The starting design is an antibody Fv set against 6-carboxy-5,6,7,8-tetrahydropterin synthase from Taylorella equigenitalis. All structures and binding outcomes described here come from computation, and none has been measured.

Target: MKVVKTFNFDIAHLLDGHDGKCKNLHGHTYRLEVEVAGPVIEDGPKKGMVIDFADLKSVVDDLIIARMDHAFLYDSTNERETAIAQLLEGWNMKTYPFKHRTTAENISRHIFDLLRERLEGVNRVRLWETPSSYSECTFDDEI

Starting design: VH: EVQLVESGGGLVKPGGSLKLSCAASGFTFSKYAMSWVRQTPEKRLELVAHIFAVDGDTYYPDTVKGRFTISRDNAKNTLYLQMSSLKSEDTAMYYCTRGSKGSKGLAYWGQGTTLTVSS VL: DIVMTQSHKFMSTSVGDRVSITCKASQDVSWFVAWYQQRPGQSPKLLIYSASSRYTGVPDRFTGSGSGTDFTFTISSVQAEDLAVYYCQQSKSDNLTFGGGTKLEIK

Here is the predicted structure of the unmutated complex.
């Protein structure tokens, strides 16, 4: 059985070196879908659930929303993006470093990897960059 | 094959220190969270320390918090456990462990290294 | 801390018998339970994760069931190589805790 909970958070970023509009500083309101797959609980106070949505919310809020919402997301291996982050940090503004370019693909993979270390049954993450486009991350067969 | 090989165990007096190592191979070490689990002489299993891969955060149960430090060297594919202020109740076989893909079940275990704390 | 209790420390059985080992959690752990086999002189081996899912390469005779607080591990037809200590473990919390173990012996 699979269940999904959705979350929203706002970010600002740029893709330094991009040959189109994404080279400019801009924002996104992301919609994040977190899918948990597992058996239905057969007994006790959570009977009939795959996972208590309050428990799922607590994990995602702590690991993702609290850290990334209203933050400048940047590639810490990129000099210009890091220089911007340092300026913002000097003004006591919120930043979040990645070790890769902050594309929807890399952000969704980072979120998936964070969640699967803390929560049993995380099956898929979907990150909507616009109302009509998303990046999706599931397990890969690497190893 | 995933392989985990512990080393550095031995005999230590109470209050002493010791550092354990775990050599990892057969997987992309930097992508996986790692743990130390010990088995007491009474054959009880207990988590000793955990290090997350993505954010490098750590977890320690209260029994060892402040005395033990888990760390990793991704360039050397090596997990460490620095132990200090050792007590007789720390006497155990220490296992290096890794979770399975998609589950927190501990699919991979080393052969273990023995720590004995005795006066 | 979540306490995992295996009420039987020892169980005696014969080859071909069906045996069930129980584990009780002190609070709700959903289906976040794993089962391990430890043969004499060996490291623990994961058999079951997520309460009922067999790990890769684990024979069909090993099954897990339960959710919430009450969990059961079953060997449908015991083989000689199944003589081991069996541990349950919860993964709901970051402090992973194990049951005290159940030693399976052949009479």
């Amino acid at each position: 059985m699979k269940v999904v909970k959705t979350f929203n958070f706002d970010i600002a970023h740029l893709l330094d070196g991009h040959d189109g509009k994404c080279k400019n500083l801009h924002g996104h309101t992301y919609r994040l879908e977190v899918e948990v797959a597992g058996p239905v609980i057969e007994d006790g106070p959570k009977k009939g659930m795959v996972i208590d949505f309050a428990d799922l919310k607590s994990v995602v809020d702590d690991l993702i929303i609290a850290r990334m919402d209203h933050a400048f997301l940047y590639d810490s291996t990129n000099e210009r993006e890091t220089a911007i982050a340092q300026l913002l940090e000097g003004w006591n503004m919120k930043t979040y470093p990645f070790k890769h370019r902050t594309t929807a693909e890399n952000i969704s993979r980072h979120i998936f990897d964070l969640l699967r270390e803390r929560l049993e049954g995380v099956n898929r993450v979907r990150l909507w960059e616009t109302p009509s486009s998303y990046s999706e991350c599931t397990f890969d067969d690497e190893i | 094959e995933v392989q985990l090989v512990e080393s550095g165990g031995g005999l230590v007096k109470p209050g002493g220190s010791l550092k354990l190592s775990c050599a990892a191979s057969g997987f992309t070490f930097s992508k996986y969270a790692m743990s130390w689990v010990r088995q007491t002489p009474e054959k009880r299993l207990e988590l000793v320390a955990h290090i997350f891969a993505v954010d490098g955060d750590t977890y320690y149960p209260d029994t060892v918090k402040g005395r033990f430090t888990i760390s990793r060297d991704n360039a050397k594919n090596t997990l460490y456990l620095q132990m200090s202020s050792l007590k007789s109740e720390d006497t155990a076989m220490y296992y290096c462990t890794r979770g399975s893909k998609g589950s927190k079940g501990l699919a991979y275990w080393g052969q273990g290294t023995t720590l004995t704390v005795s006066s | 801390d979540i306490v995992m209790t295996q009420s039987h420390k020892f169980m005696s059985t014969s080859v071909g018998d069906r045996v069930s080992i129980t584990c009780k959690a002190s609070q709700d752990v959903s289906w976040f339970v794993a089962w391990y086999q430890q043969r004499p002189g060996q490291s623990p081996k994961l058999l079951i994760y997520s309460a009922s899912s067999r790990y890769t390469g684990v024979p069909d005779r090993f099954t897990g069931s339960g959710s919430g607080t009450d969990f059961t591990f079953t060997i449908s037809s015991v083989q000689a190589e199944d003589l081991a200590v069996y541990y349950c473990q919860q993964s709901k919390s970051d402090n992973l805790t194990f049951g005290g173990g159940t030693k399976l012996e052949i009479k």

Binder residues are marked HC (heavy chain) or LC (light chain) and numbered sequentially along each chain; unmarked residues belong to the target.

CDR-H2 lies along a target helix. HC Phe52 rests on Glu117 and Arg118, and HC Val54 on His110, Asp113 and Leu114. HC Asp55 forms salt bridges with Arg67 and Arg118, the latter shared with HC Asp57. CDR-H3 reaches Phe139 and the loop residue Glu120, while LC Trp31 in CDR-L1 covers Ala37, Gly38, Pro39 and Glu120. Each step is compared with the reference, the best design up to that point.

## Step 1: LC S91H

LC S91H is predicted to be deleterious. The CDR-L3 serine only grazes Glu120, whereas histidine packs against it and forms a hydrogen bond. These added contacts do not explain the decline, and the starting design remains the reference.

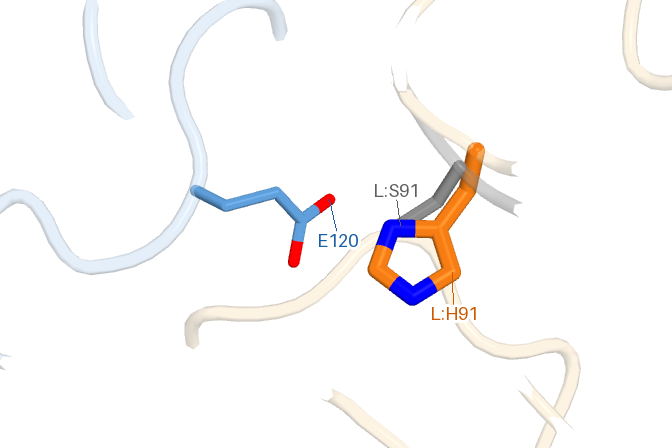
LC S91H beside Glu120, with the old side chain gray, the new one orange and target residues blue. Dashes in these pictures mark polar contacts in a single prediction; some don't hold up in repeat predictions, and the text doesn't count them.

## Step 2: LC F32V

LC F32V is predicted to be neutral and is not kept. Valine still packs against Glu120, and LC Lys92 gains a salt bridge to the target's Asp55. An aromatic ring appears dispensable at this CDR-L1 position.

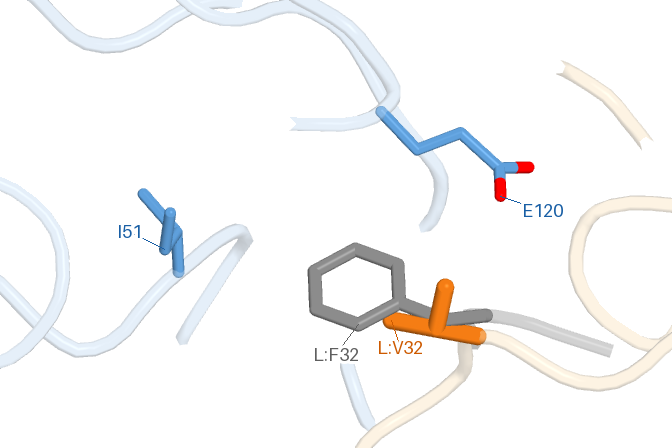
LC F32V with Ile51 and Glu120.

## Step 3: HC K101L

With HC K101L, the design is expected to be a far weaker binder, and the lysine stays. It packs on Phe139, whereas the leucine variant cannot be placed reliably. Phe139 is followed by Asp140, Asp141 and Glu142, so a positive charge plausibly suits this acidic stretch better than hydrocarbon alone.

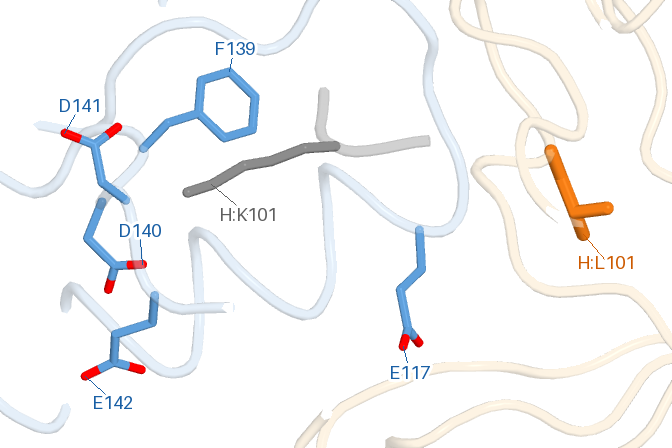
HC K101L overlaid on the earlier pose, with Glu117, Phe139, Asp140, Asp141 and Glu142.

## Step 4: HC F52K and LC D94S

HC F52K with LC D94S ranks far worse and is discarded. No dependable binding mode emerges. The phenylalanine lies across Glu117 and Arg118, while the aspartate merely brushes Arg118. Trading a flat ring for a positive charge beside arginine may be costly, but the substitutions are not separated.

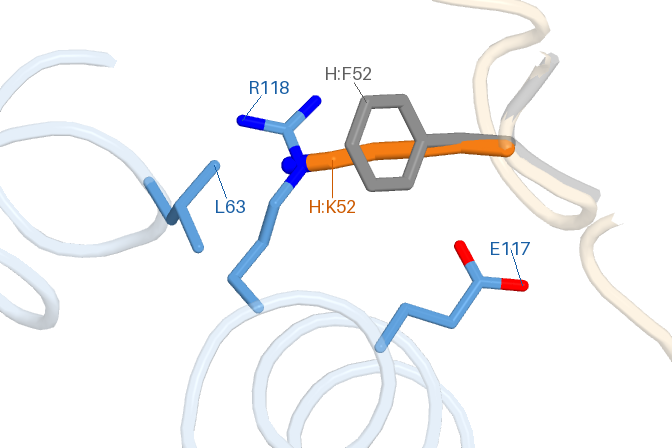
HC F52K overlaid on the earlier pose, with Leu63, Glu117 and Arg118.

## Step 5: HC V54N

HC V54N is predicted to be strongly deleterious and is dropped. Valine sits against His110, Asp113 and Leu114; with asparagine, the placement of the Fv becomes uncertain. A polar amide probably pays to shed water here without replacing valine's nonpolar packing.

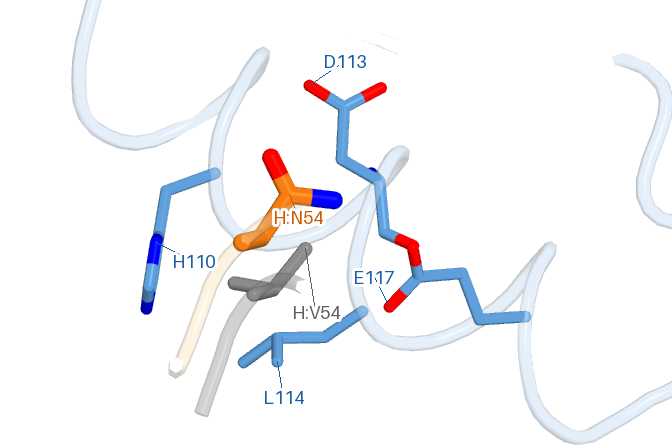
HC V54N with His110, Asp113, Leu114 and Glu117.

## Step 6: HC Y32T and HC G105Y

Together, HC Y32T and HC G105Y rank better and become the reference. The CDR-H1 threonine gives up only marginal contacts with Arg116, Glu117 and Glu142. HC Tyr105 packs on Glu120, where glycine offered nothing, although HC Ser103 and HC Lys104 lose their hydrogen bonds to that glutamate. The new ring may drive the gain, but it is not tested alone.

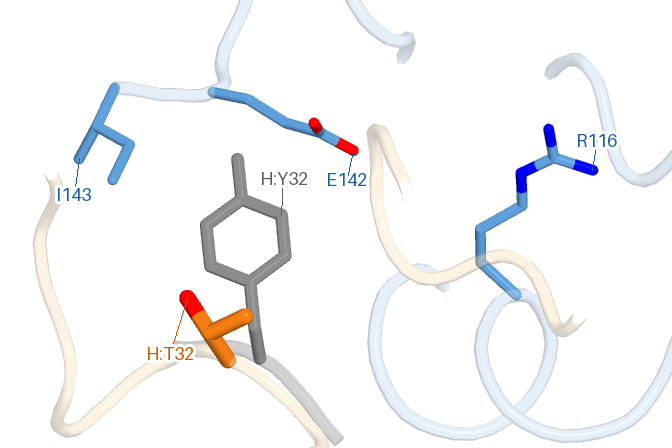
HC Y32T with Arg116, Glu142 and Ile143.

## Step 7: HC T28R, F52V and S103L with LC S91G

Combining HC T28R, HC F52V, HC S103L and LC S91G ranks far worse, leaving the reference unchanged. The complex has no credible arrangement. The substitutions remove the ring over Glu117 and Arg118 and the hydrogen bond LC Ser91 now makes to Glu120; the other sites hardly meet the target. No single cause can be assigned.

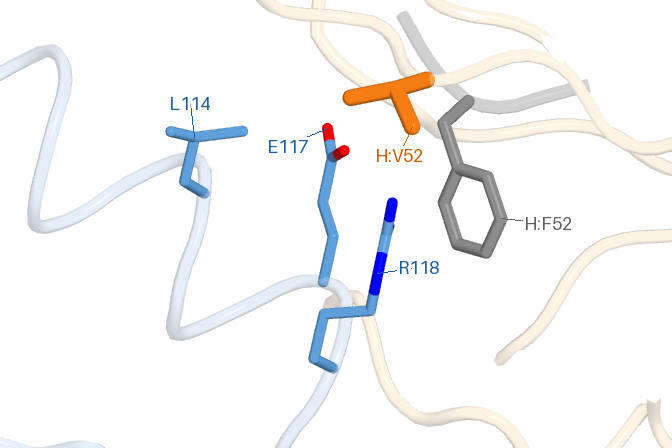
HC F52V with Leu114, Glu117 and Arg118.

## Step 8: LC S30Y

LC S30Y is predicted to be beneficial and is carried forward. Serine scarcely reaches Ile41, but tyrosine packs against Ile41, Lys46, Val50 and Ile51, and hydrogen-bonds to the Asp52 backbone and to Asp55. Tyrosine seems well matched to a largely nonpolar patch with polar partners at its rim. Elsewhere, HC Tyr105 gains a hydrogen bond to Glu120, while HC Lys104 and LC Trp31 lose theirs to the target backbone.

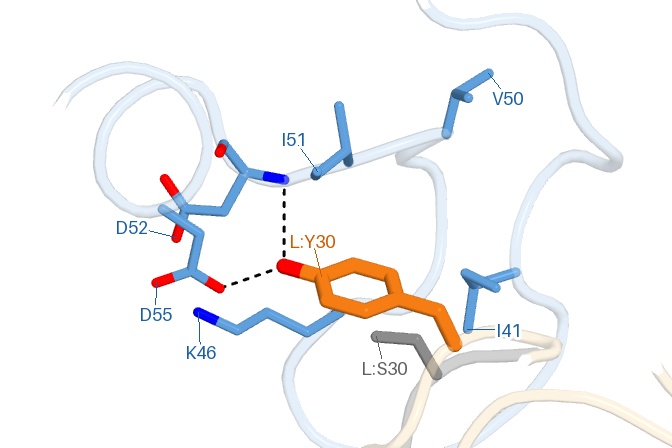
LC S30Y with Ile41, Lys46, Val50, Ile51, Asp52 and Asp55.

## Step 9: HC F52I and HC A53P

HC F52I plus HC A53P is expected to give a weaker binder and is set aside. Isoleucine keeps Glu117 but loses Arg118. Proline, which has no backbone NH, loses alanine's hydrogen bond to Glu117. The pose shifts and HC Val54 also releases Glu117; new contacts, including an HC Arg98 salt bridge to Glu142, apparently do not compensate.

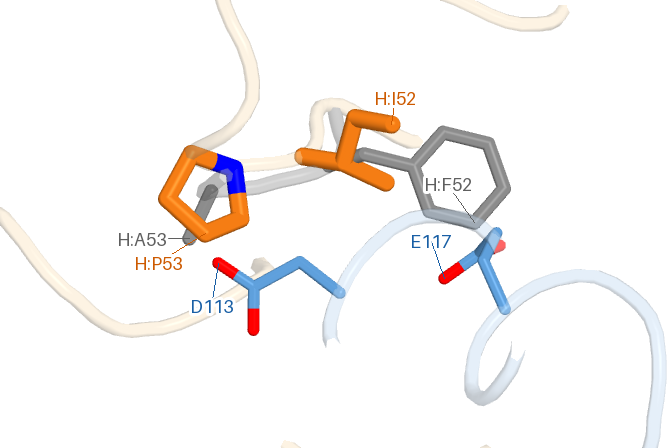
HC F52I and HC A53P with Asp113 and Glu117, the old binder overlaid on the new pose.

## Step 10: HC G102R and LC D28G

The pairing of HC G102R and LC D28G ranks about the same and is not adopted. Arginine reaches Phe139 and HC Ser103 packs on Glu120, but LC Gly28 loses Lys46 and HC Tyr105 leaves Glu120. Gains and losses may cancel.

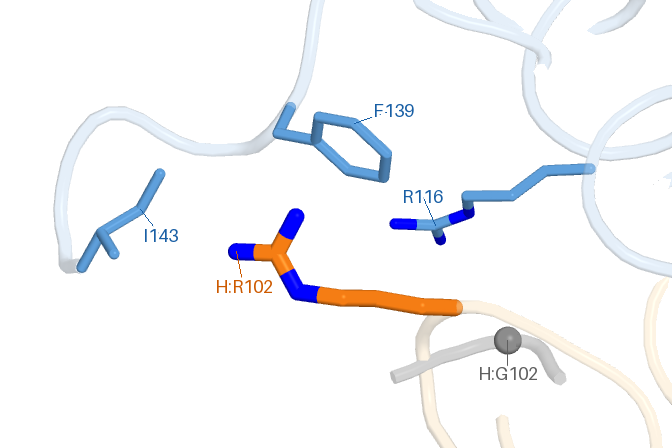
HC G102R with Arg116, Phe139 and Ile143, the old binder overlaid on the new pose.

## Step 11: HC D57N

HC D57N is predicted to be neutral, so aspartate stays. The salt bridge to Arg118 gives way to glancing contact with Arg67 and Arg118. This charge appears dispensable, perhaps because HC Asp55 still pairs with the arginines and HC Lys104 gains contacts with Arg118.

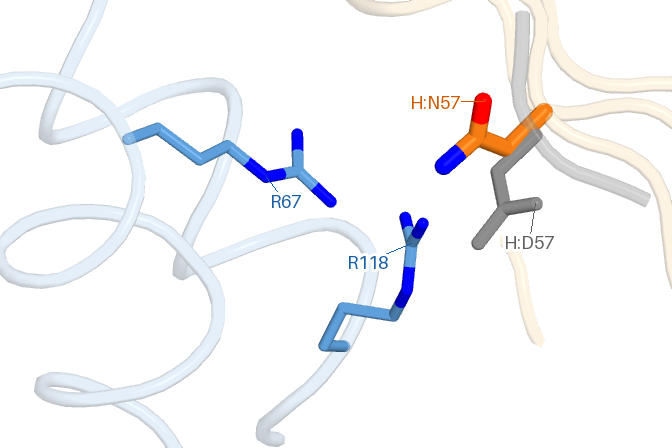
HC D57N with Arg67 and Arg118.

## Step 12: HC T32Y and G99T with LC S53N and D94N

The set HC T32Y, HC G99T, LC S53N and LC D94N ranks better and becomes the reference, restoring the original CDR-H1 tyrosine. LC Asn94 skims Arg118, as aspartate did, and the other sites make no persistent target contact. However, the HC Gly102 backbone now hydrogen-bonds to Arg116, and HC Lys104 packs on Arg118 and bonds to its backbone. The benefit may come indirectly through the shape of CDR-H3, with no individual substitution identifiable as its source.

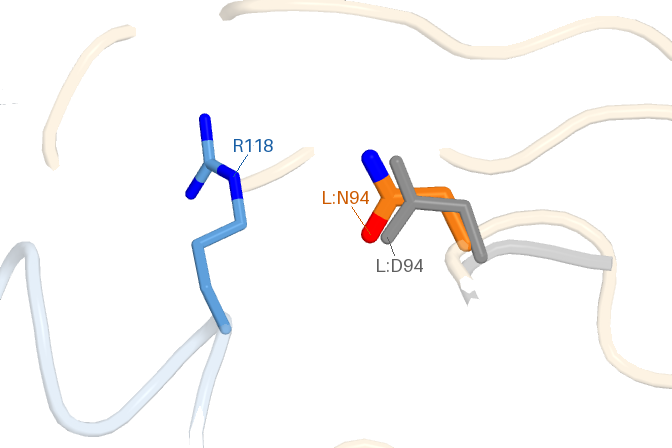
LC D94N with Arg118.

## Step 13: HC A33K and LC S50G

HC A33K with LC S50G is predicted to be deleterious and is not retained. Lysine, like alanine, only grazes Glu117 and forms no salt bridge. Glycine removes the CDR-L2 serine's hydrogen bond to Glu120, a possible cost that new CDR-H3 contacts do not seem to offset.

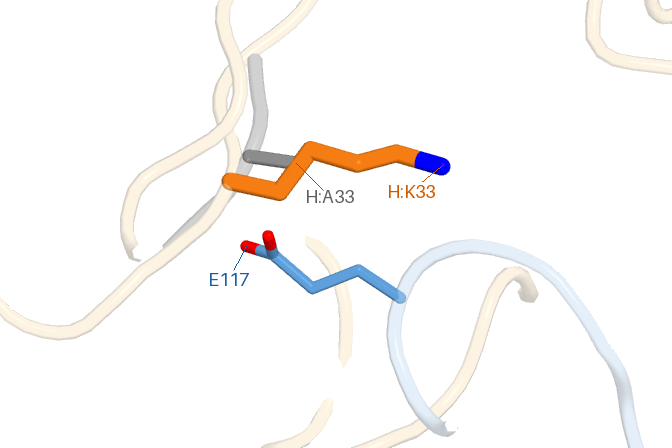
HC A33K with Glu117.

## Step 14: HC D55Y and LC W31L

A design carrying HC D55Y and LC W31L is expected to be a much weaker binder, and the reference stands. Tyrosine packs on Arg67 and Tyr96 but forfeits the salt bridges to Arg67 and Arg118. Leucine touches Pro39 and Ile41, giving up tryptophan's broad coverage and its hydrogen bond to Glu120. Either loss could matter.

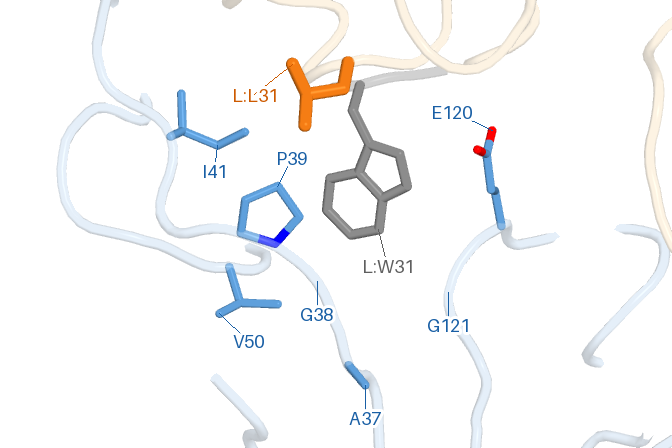
LC W31L with Ala37, Gly38, Pro39, Ile41, Val50 and Glu120.

## Step 15: LC Y30D and LC W31Y

LC Y30D with LC W31Y ranks worse and is discarded. Of the old tyrosine's packing partners, aspartate keeps only Ile41, and it brings a like charge close to the target's Asp55. LC Tyr31 retains Pro39 and Glu120 but loses Ala37, Gly38 and Val50. Reduced packing and repulsion probably outweigh a new LC Lys92 salt bridge to Asp55.

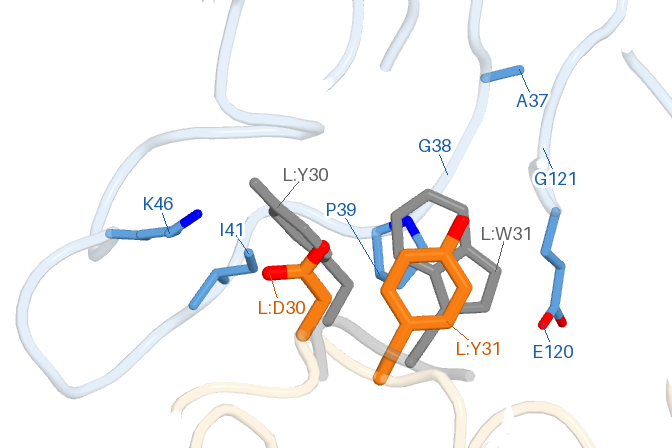
LC Y30D and LC W31Y with Ala37, Gly38, Pro39, Ile41, Lys46 and Glu120.

## The final design

The best design comes from step 12 and differs from the start by HC G99T, HC G105Y, LC S30Y, LC S53N and LC D94N. It ranks far better than the start, with a confidently predicted interface.

Final design: VH: EVQLVESGGGLVKPGGSLKLSCAASGFTFSKYAMSWVRQTPEKRLELVAHIFAVDGDTYYPDTVKGRFTISRDNAKNTLYLQMSSLKSEDTAMYYCTRTSKGSKYLAYWGQGTTLTVSS VL: DIVMTQSHKFMSTSVGDRVSITCKASQDVYWFVAWYQQRPGQSPKLLIYSASNRYTGVPDRFTGSGSGTDFTFTISSVQAEDLAVYYCQQSKSNNLTFGGGTKLEIK

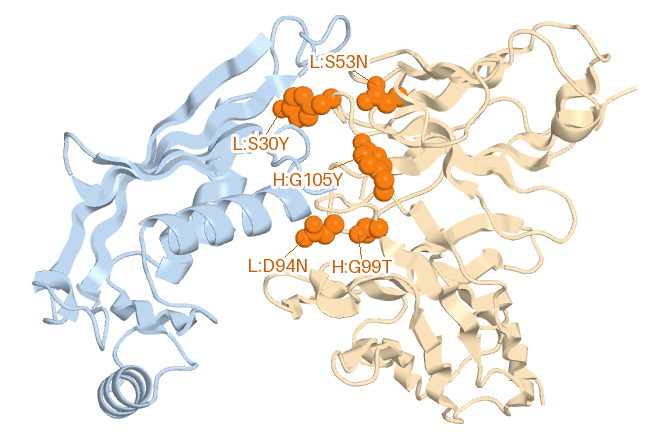
The final complex, with the target pale blue, the binder pale orange and side chains that differ from the start as orange spheres.

## What the target asks of a binder

The predictions favor a small nonpolar side chain at HC Val54, against Leu114, and a positive one at HC Lys101, which finally forms a salt bridge with Glu142. They also favor LC Tyr30, whose ring and hydroxyl engage the loop from Ile41 to Asp52 and the adjoining Asp55. Single substitutions support each of these preferences.

Less directly, combined substitutions favor an aromatic HC Phe52 over Glu117 and Arg118, an acidic HC Asp55 facing Arg67 and Arg118, and the broad ring of LC Trp31 across Ala37 to Pro39. Around Glu120, they favor the hydroxyl-bearing HC Tyr105 and LC Ser50.

LC Phe32 tolerates valine and HC Asp57 tolerates asparagine. The predictions argue against a polar amide at HC 54, leucine at HC 101 and histidine at LC 91. More tentatively, they disfavor proline at HC 53, an acid at LC 30 and smaller side chains at HC 52 or LC 31.